Editing a minibinder against a bacterial HTH marR-type domain-containing protein

Target sequence: MSQPQNKSAVEPAAKTRLRLWLKLLKLSRQIEGELRENFRVEFKTTLPRFDVMAALYRFPEGLRMNELSEALRVSNGNVTGIVDRLVNDSLVTRVAVPGDRRVLRVKLTASGKKEFLQQALQHEGWVDSLLGNVSGDDAELMMELVDKVFSNNSTEQSDT

Starting binder: SESLEEIALEAAREIGGAIAKLLPGVDEEELKLFIEEVAELLYPFFKGDDDDDDFDEEDVKYDIQRKIKFFFPKVEFEEIDEVVDDIFSR

Computed backbone of the complex, before any changes:
């Protein structure tokens, strides 16, 4: 007579966390799919090219190729191909590091910065529209919950 | 016909199979979702609008590498390069 009867009404936390993870994957997939289509239709460009330009925009003095690939979390060989095409399109250039001309950095050209800023403005608007059912307060709460996951890696946070 | 969708799904399954060999015990439902996302990336590449195969291939490889690293962050870049480049070299 010790058969628990209503445990099906409350699922284990591990199963709930798995469902959360799968919902986050679906959300990311849907947002990225819409962004890829919008970049193709509106700018005749791709999300990978936008990602490279966004990274370079954050570092106006440029990045070495290994720094760029690390920032994007893709292999150096793969990002080099994207950069080469952006150079061919005059959106990106390679410049020598002061003091060591054998070391090259990659940076946006003036044209590349102008195009990136136009794309970034539209990208922000697309994300805002796609997340339009999430209030600003709820978005802040979601970010806090995500940060909570990462804080476990430093949970010895208290000096106590 | 449905052959382009089947080709994209087959290529995605080959990538997923390679990942499963690298990661014993990978969750099957997570792997299925990964395969579906990769197939969605590959389908427009195989359907092709026109003429710029080199640009499309590099962009698709970039997207697939990001998906691998996102779903399976313990896979090293060297292994990712091998898995992705093998599919596109056939």
């Amino acid at each position: 007579m010790s058969q628990p009867q209503n445990k099906s009404a409350v699922e284990p936390a591990a199963k709930t966390r798995l469902r959360l993870w799968l919902k986050l994957l679906k959300l990311s997939r849907q947002i990225e799919g819409e962004l890829r289509e919008n970049f193709r239709v509106e700018f005749k460009t791709t999300l990978p090219r936008f990602d490279v330009m966004a990274a370079l925009y954050r570092f106006p003095e440029g990045l070495r190729m290994n720094e760029l690939s690390e920032a994007l979390r893709v292999s150096n060989g793969n990002v080099t191909g994207i950069v080469d095409r952006l150079v061919n399109d005059s959106l990106v250039t390679r410049v020598a590091v002061p003091g060591d001309r054998r070391v090259l950095r990659v940076k946006l050209t003036a044209s590349g910065k102008k195009e990136f800023l136009q794309q970034a403005l539209q990208h922000e608007g697309w994300v805002d529209s796609l997340l339009g059912n999430v209030s600003g307060d709820d978005a802040e709460l979601m970010m806090e919950l995500v940060d909570k996951v990462f804080s476990n890696n430093s949970t010895e946070q208290s000096d106590t | 016909s449905e052959s382009l969708e089947e080709i994209a799904l087959e290529a995605a399954r080959e990538i997923g199979g390679a990942i499963a060999k690298l990661l014993p015990g990978v969750d099957e439902e997570e792997l299925k979702l990964f395969i579906e996302e990769v197939a969605e990336l590959l389908y427009p590449f195989f359907k092709g609008d026109d003429d710029d195969d080199d640009f499309d291939e590099e962009d698709v490889k970039y997207d697939i590498q990001r998906k691998i690293k996102f779903f399976f962050p313990k896979v090293e870049f060297e292994e990712i390069d091998e898995v992705v480049d093998d599919i596109f070299s056939r």

All structures and binding effects described here are model predictions, and none is an experimental measurement.

The first design makes the edit D54->K in a binder loop, where the backbone of D54 hydrogen bonds to target R85. The edit is predicted to be tolerated, with no real gain, so the starting binder remains the current lead. K54 finds no lasting partner, which suggests the hydrogen bond contributes little.

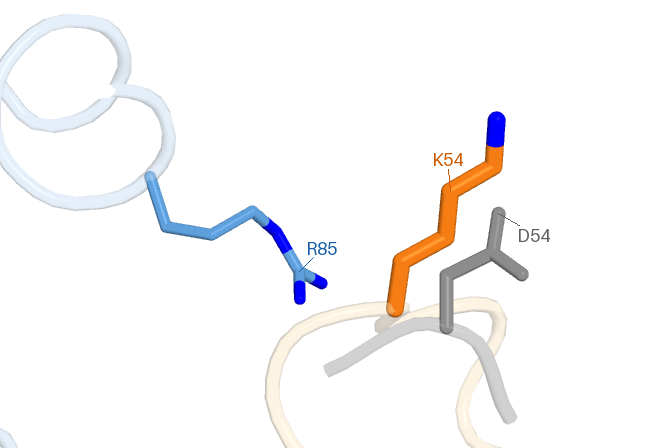
D54->K beside target R85, with the old side chain in gray, the new one in orange and target residues in blue. In every panel, a dashed line is a polar contact in that particular model; the description keeps to bonds found in a majority of the models.

P44->F changes a proline in the binder's second helix that has no consistent contact with the target. This design is expected to be a stronger binder and becomes the current lead. F44 rests against target E37, and binder D59 gains a salt bridge to target R49. The ring probably covers previously unused surface, and removing a proline may also steady the helix.

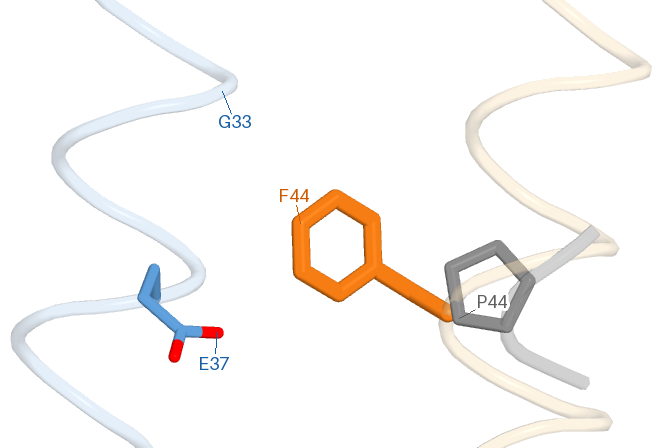
P44->F with target G33 and E37.

In the binder's third helix, Q65 lies against target V74 and hydrogen bonds to both the backbone and side chain of target S75. Q65->F is predicted to be severely damaging and is dropped. The modelled binder no longer settles into a reliable position. A phenyl ring cannot make those hydrogen bonds, and its bulk may fit poorly against this target loop.

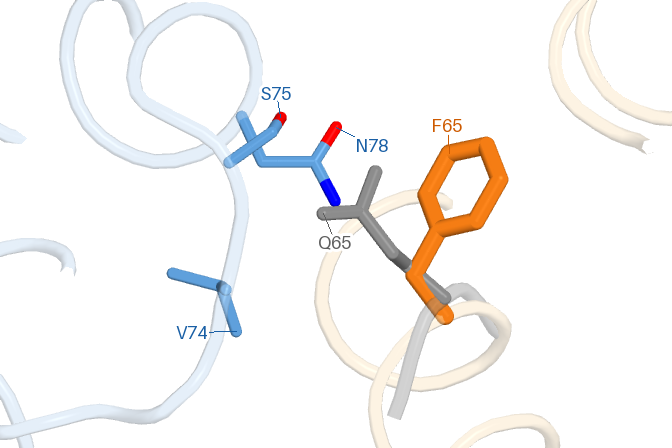
Q65->F with target V74, S75 and N78.

On the same helix, D63->L replaces an aspartate that forms a salt bridge with target R36 and touches target P48. The design is predicted to bind more weakly and is set aside. Its placement is too uncertain to read contacts from, but a likely cost is leaving the arginine beside a hydrocarbon instead of a negative charge.

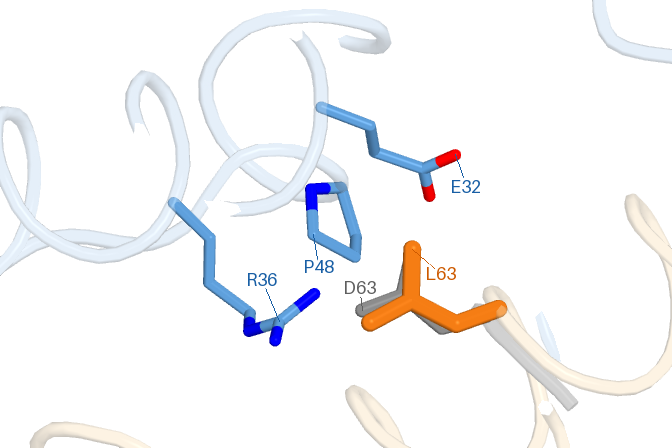
D63->L with target E32, R36 and P48.

E37->P puts proline in the second helix, where binder E37 leans on target R29. Predicted binding is about the same, and the current lead stands. P37 still touches R29. Proline often disrupts helices, but here a compact side chain seems enough to maintain the contact.

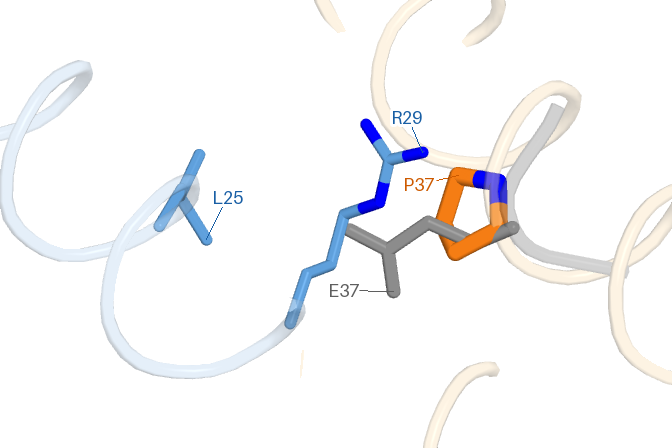
E37->P with target L25 and R29.

Back in the binder's loop, D53->W replaces a residue that lies against target K44 and forms a salt bridge with it. The result is expected to be a weaker binder and is not kept. W53 spreads over target R40, K44, T45 and T46, but the salt bridge is gone. Binder F44 also loses target E37, and binder D81 loses its hydrogen bond to target S75. The added surface apparently fails to repay these losses.

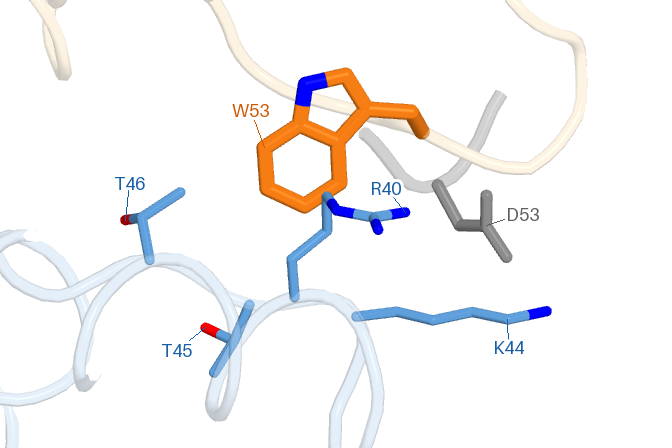
D53->W with target R40, K44, T45 and T46.

D59->E lengthens a third-helix side chain by one carbon. Binder D59 hydrogen bonds to target T46, forms a salt bridge with R49 and nestles against both, as well as I82. The edit is predicted to be damaging, so aspartate stays. E59 pairs with target R36 instead, touching T46 and P48 but giving up the hydrogen bond and the R49 bridge. Since the charge is unchanged, reach is probably what matters here.

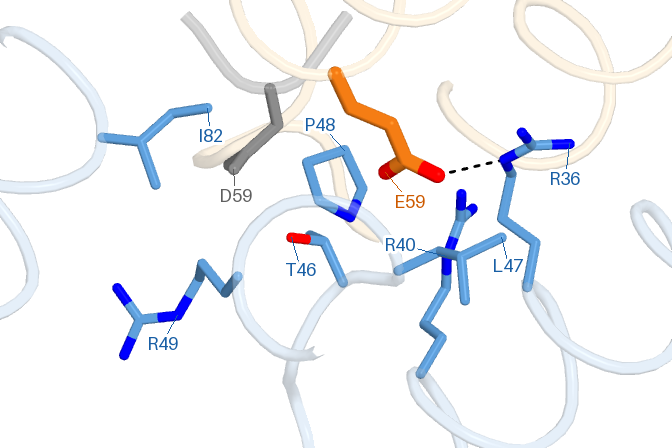
D59->E with target residues including R36, T46, P48, R49 and I82.

G48->W adds a large ring at a second-helix position where the binder's glycine makes no steady contact. This design is predicted to bind more tightly and takes over as the current lead. W48 lies against target R40, and binder E37 picks up a salt bridge to target R29. Tryptophan suits arginine's long chain and flat charged tip, and here it can presumably use them without displacing an existing interaction.

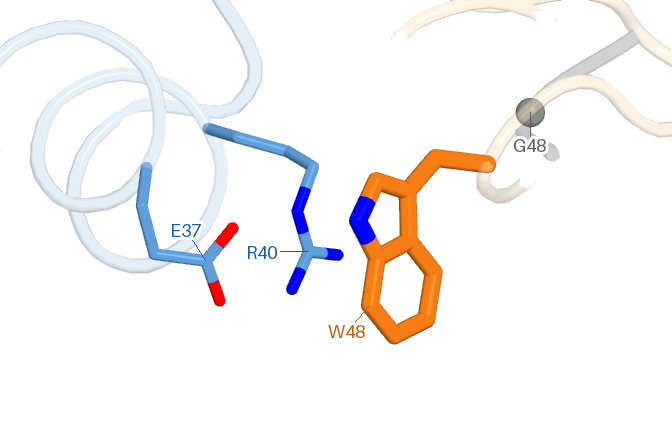
G48->W with target E37 and R40.

E37->R reverses the charge of the binder residue that now both touches target R29 and forms a salt bridge with it. Weaker binding is predicted, and the edit is discarded. R37 bridges to target E32 but remains against R29, while binder D63 ends up near the like-charged E32. Since neutral proline was tolerated, the trouble is probably a long, positive side chain beside R29 more than the missing acid.

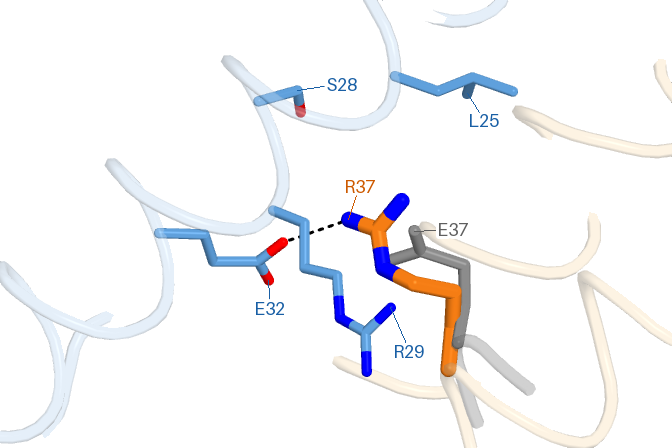
E37->R with target L25, S28, R29 and E32.

D63->T tries a small polar residue in place of the binder aspartate that pairs with target R36 and touches P48. This is expected to be a weaker binder, leaving the current lead unchanged. T63 only grazes those two residues, and binder E58 loses its hydrogen bonds to target N78. Together with the leucine result, this suggests that the position needs a negative charge.

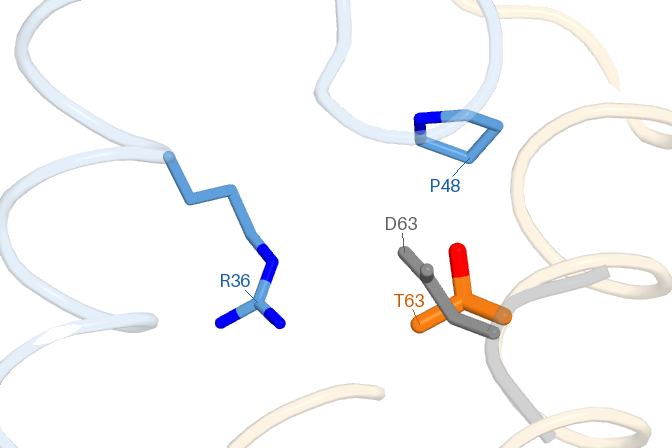
D63->T with target R36 and P48.

D52->T alters a binder loop residue with no regular partner on the target. The edit is predicted to be advantageous and joins the current lead. T52 has no regular partner either, although binder L33 now reaches target L22 and binder D56 forms a salt bridge with target R49. Direct contacts do not explain the gain, but removing one charge from a run of aspartates may let the loop sit differently.

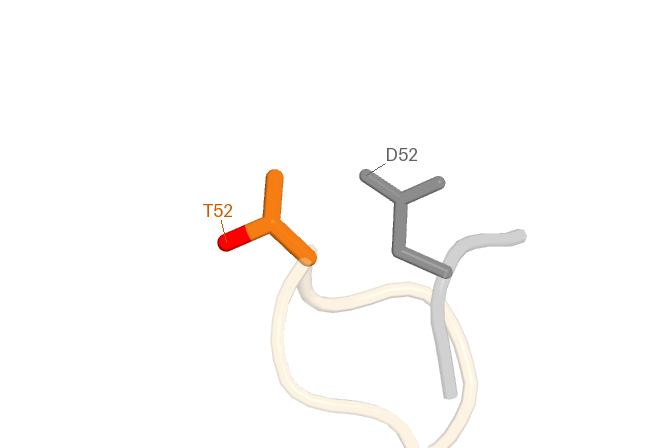
D52->T, with the old binder laid onto the new pose and no target residue close enough to draw.

The next design combines E37->T, F45->Y and F70->L. Beforehand, binder E37 touches target L25 and bridges to R29, binder F45 has no stable contact, and binder F70 rests on target W21. The combination is predicted to bind more tightly, and all three edits carry forward. T37 stays against R29, Y45 just brushes target T46 and P48, and L70 sits on target L25. Binder E30 gains a hydrogen bond to W21 and contact with target L22, and binder L33 reaches target K26. Smaller side chains may let this end fit more closely, but no edit can be credited individually.

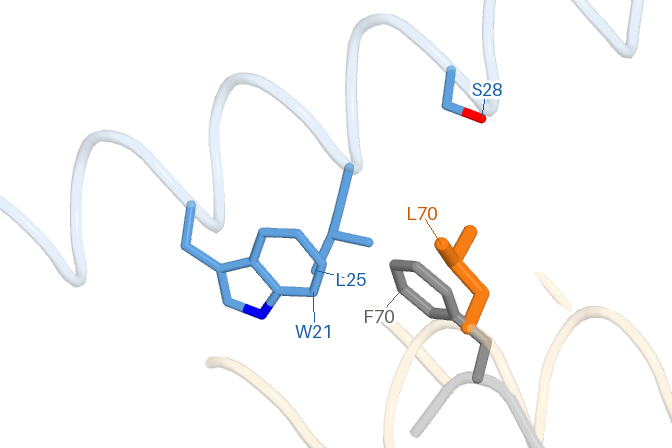
F70->L with target W21, L25 and S28.

D63->E lengthens the binder acid that bridges to target R36 and lies against P48. The edit is predicted to be tolerated without improving binding, so the current lead keeps aspartate. E63 preserves both interactions, though it comes near the like-charged target E32. This supports the idea that charge matters more than exact length at position 63.

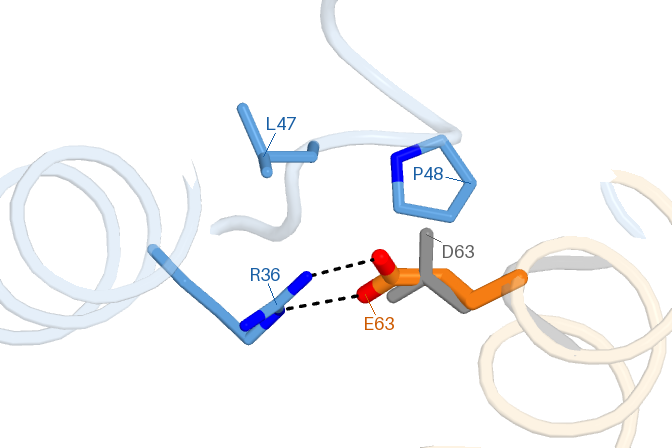
D63->E with target R36, L47 and P48.

L41->K, D54->M and E58->Q are made together. Binder L41 lies on target R36, binder D54 touches target K44 and hydrogen bonds through its backbone to R49, and binder E58 sits against target G81. This design is expected to be a much weaker binder, and none of its edits is kept. K41 bridges to target E32 but puts a positive charge beside R36. M54 keeps the old contacts and adds target R40, Q58 stays on G81, and binder W48 loses target T46. Repulsion at R36 is plausible, as is a cost from removing two acids near a basic surface, but the edits cannot be separated.

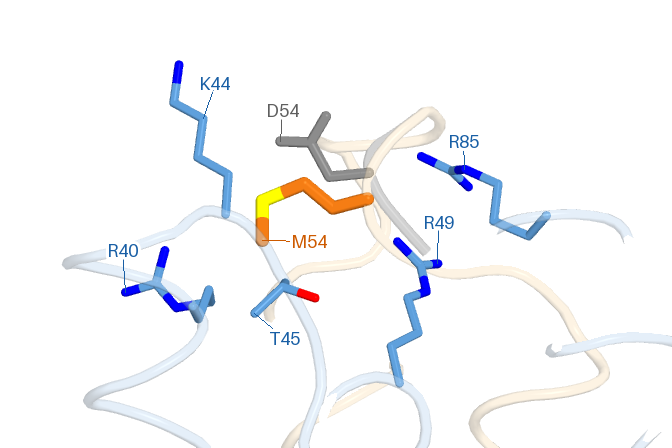
D54->M with target R40, K44, T45, R49 and R85.

E58->S shortens and neutralizes the binder residue lying against target G81. Predicted binding hardly changes, and the current lead is retained. S58 touches both G81 and target I82, while binder D56 loses its salt bridge to target R85. Position 58 appears not to need a charge, which makes that loss alone an unlikely cause of the previous design's predicted drop.

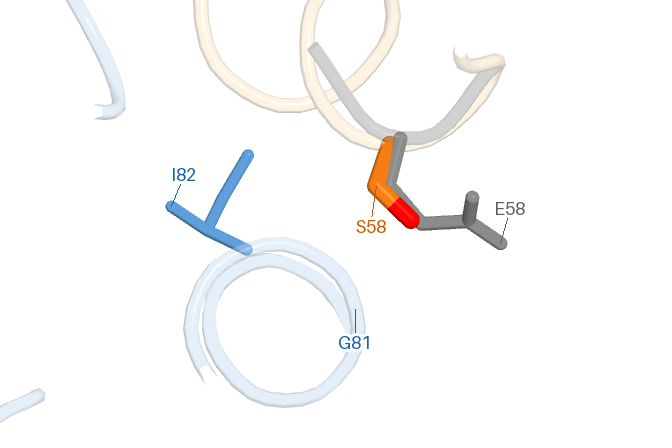
E58->S with target G81 and I82.

The best design overall carries E37->T, P44->F, F45->Y, G48->W, D52->T and F70->L. It has a confidently modelled interface and is expected to be a far stronger binder than the starting sequence.

Final binder: SESLEEIALEAAREIGGAIAKLLPGVDEEELKLFIETVAELLYFYFKWDDDTDDFDEEDVKYDIQRKIKLFFPKVEFEEIDEVVDDIFSR

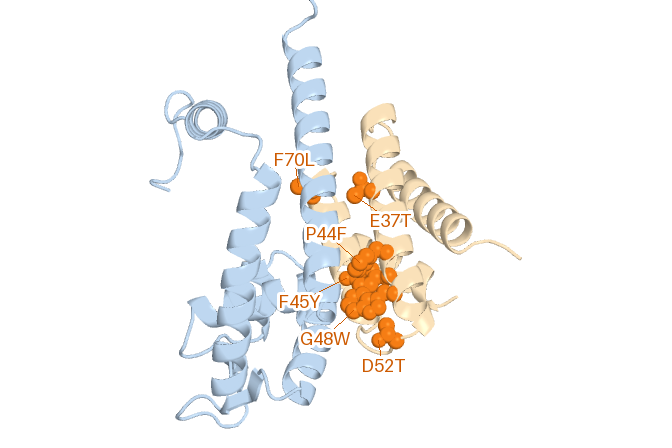
The whole final complex, with the target in pale blue, the binder in pale orange and side chains that differ from the start as orange spheres.

The predictions favor a binder that meets this target's arginines with well-placed acids and anchors its third helix through polar contacts. That means a short aspartate at binder position 59 for target T46 and R49, either acid at 63 for target R36, and glutamine at 65 for target S75. Aromatic rings are favored at binder positions 44 and 48, where they cover the target's surface around R36, E37, R40, K44 and T46. Binder positions 54 and 58 look more forgiving, 37 accepts compact neutral residues, and threonine is preferred to aspartate at 52.

The final model also places binder L33, L70 and F71 on target L25, Y62 and F77 around target V74, E36 and E40 beside target R29, and R66 between target E32 and D51, though none of these was tested alone. The predictions argue against trading the polar contacts at 53, 63 or 65 for hydrophobic bulk, lengthening the acid at 59, or placing a positive charge next to target R29 and, less certainly, R36.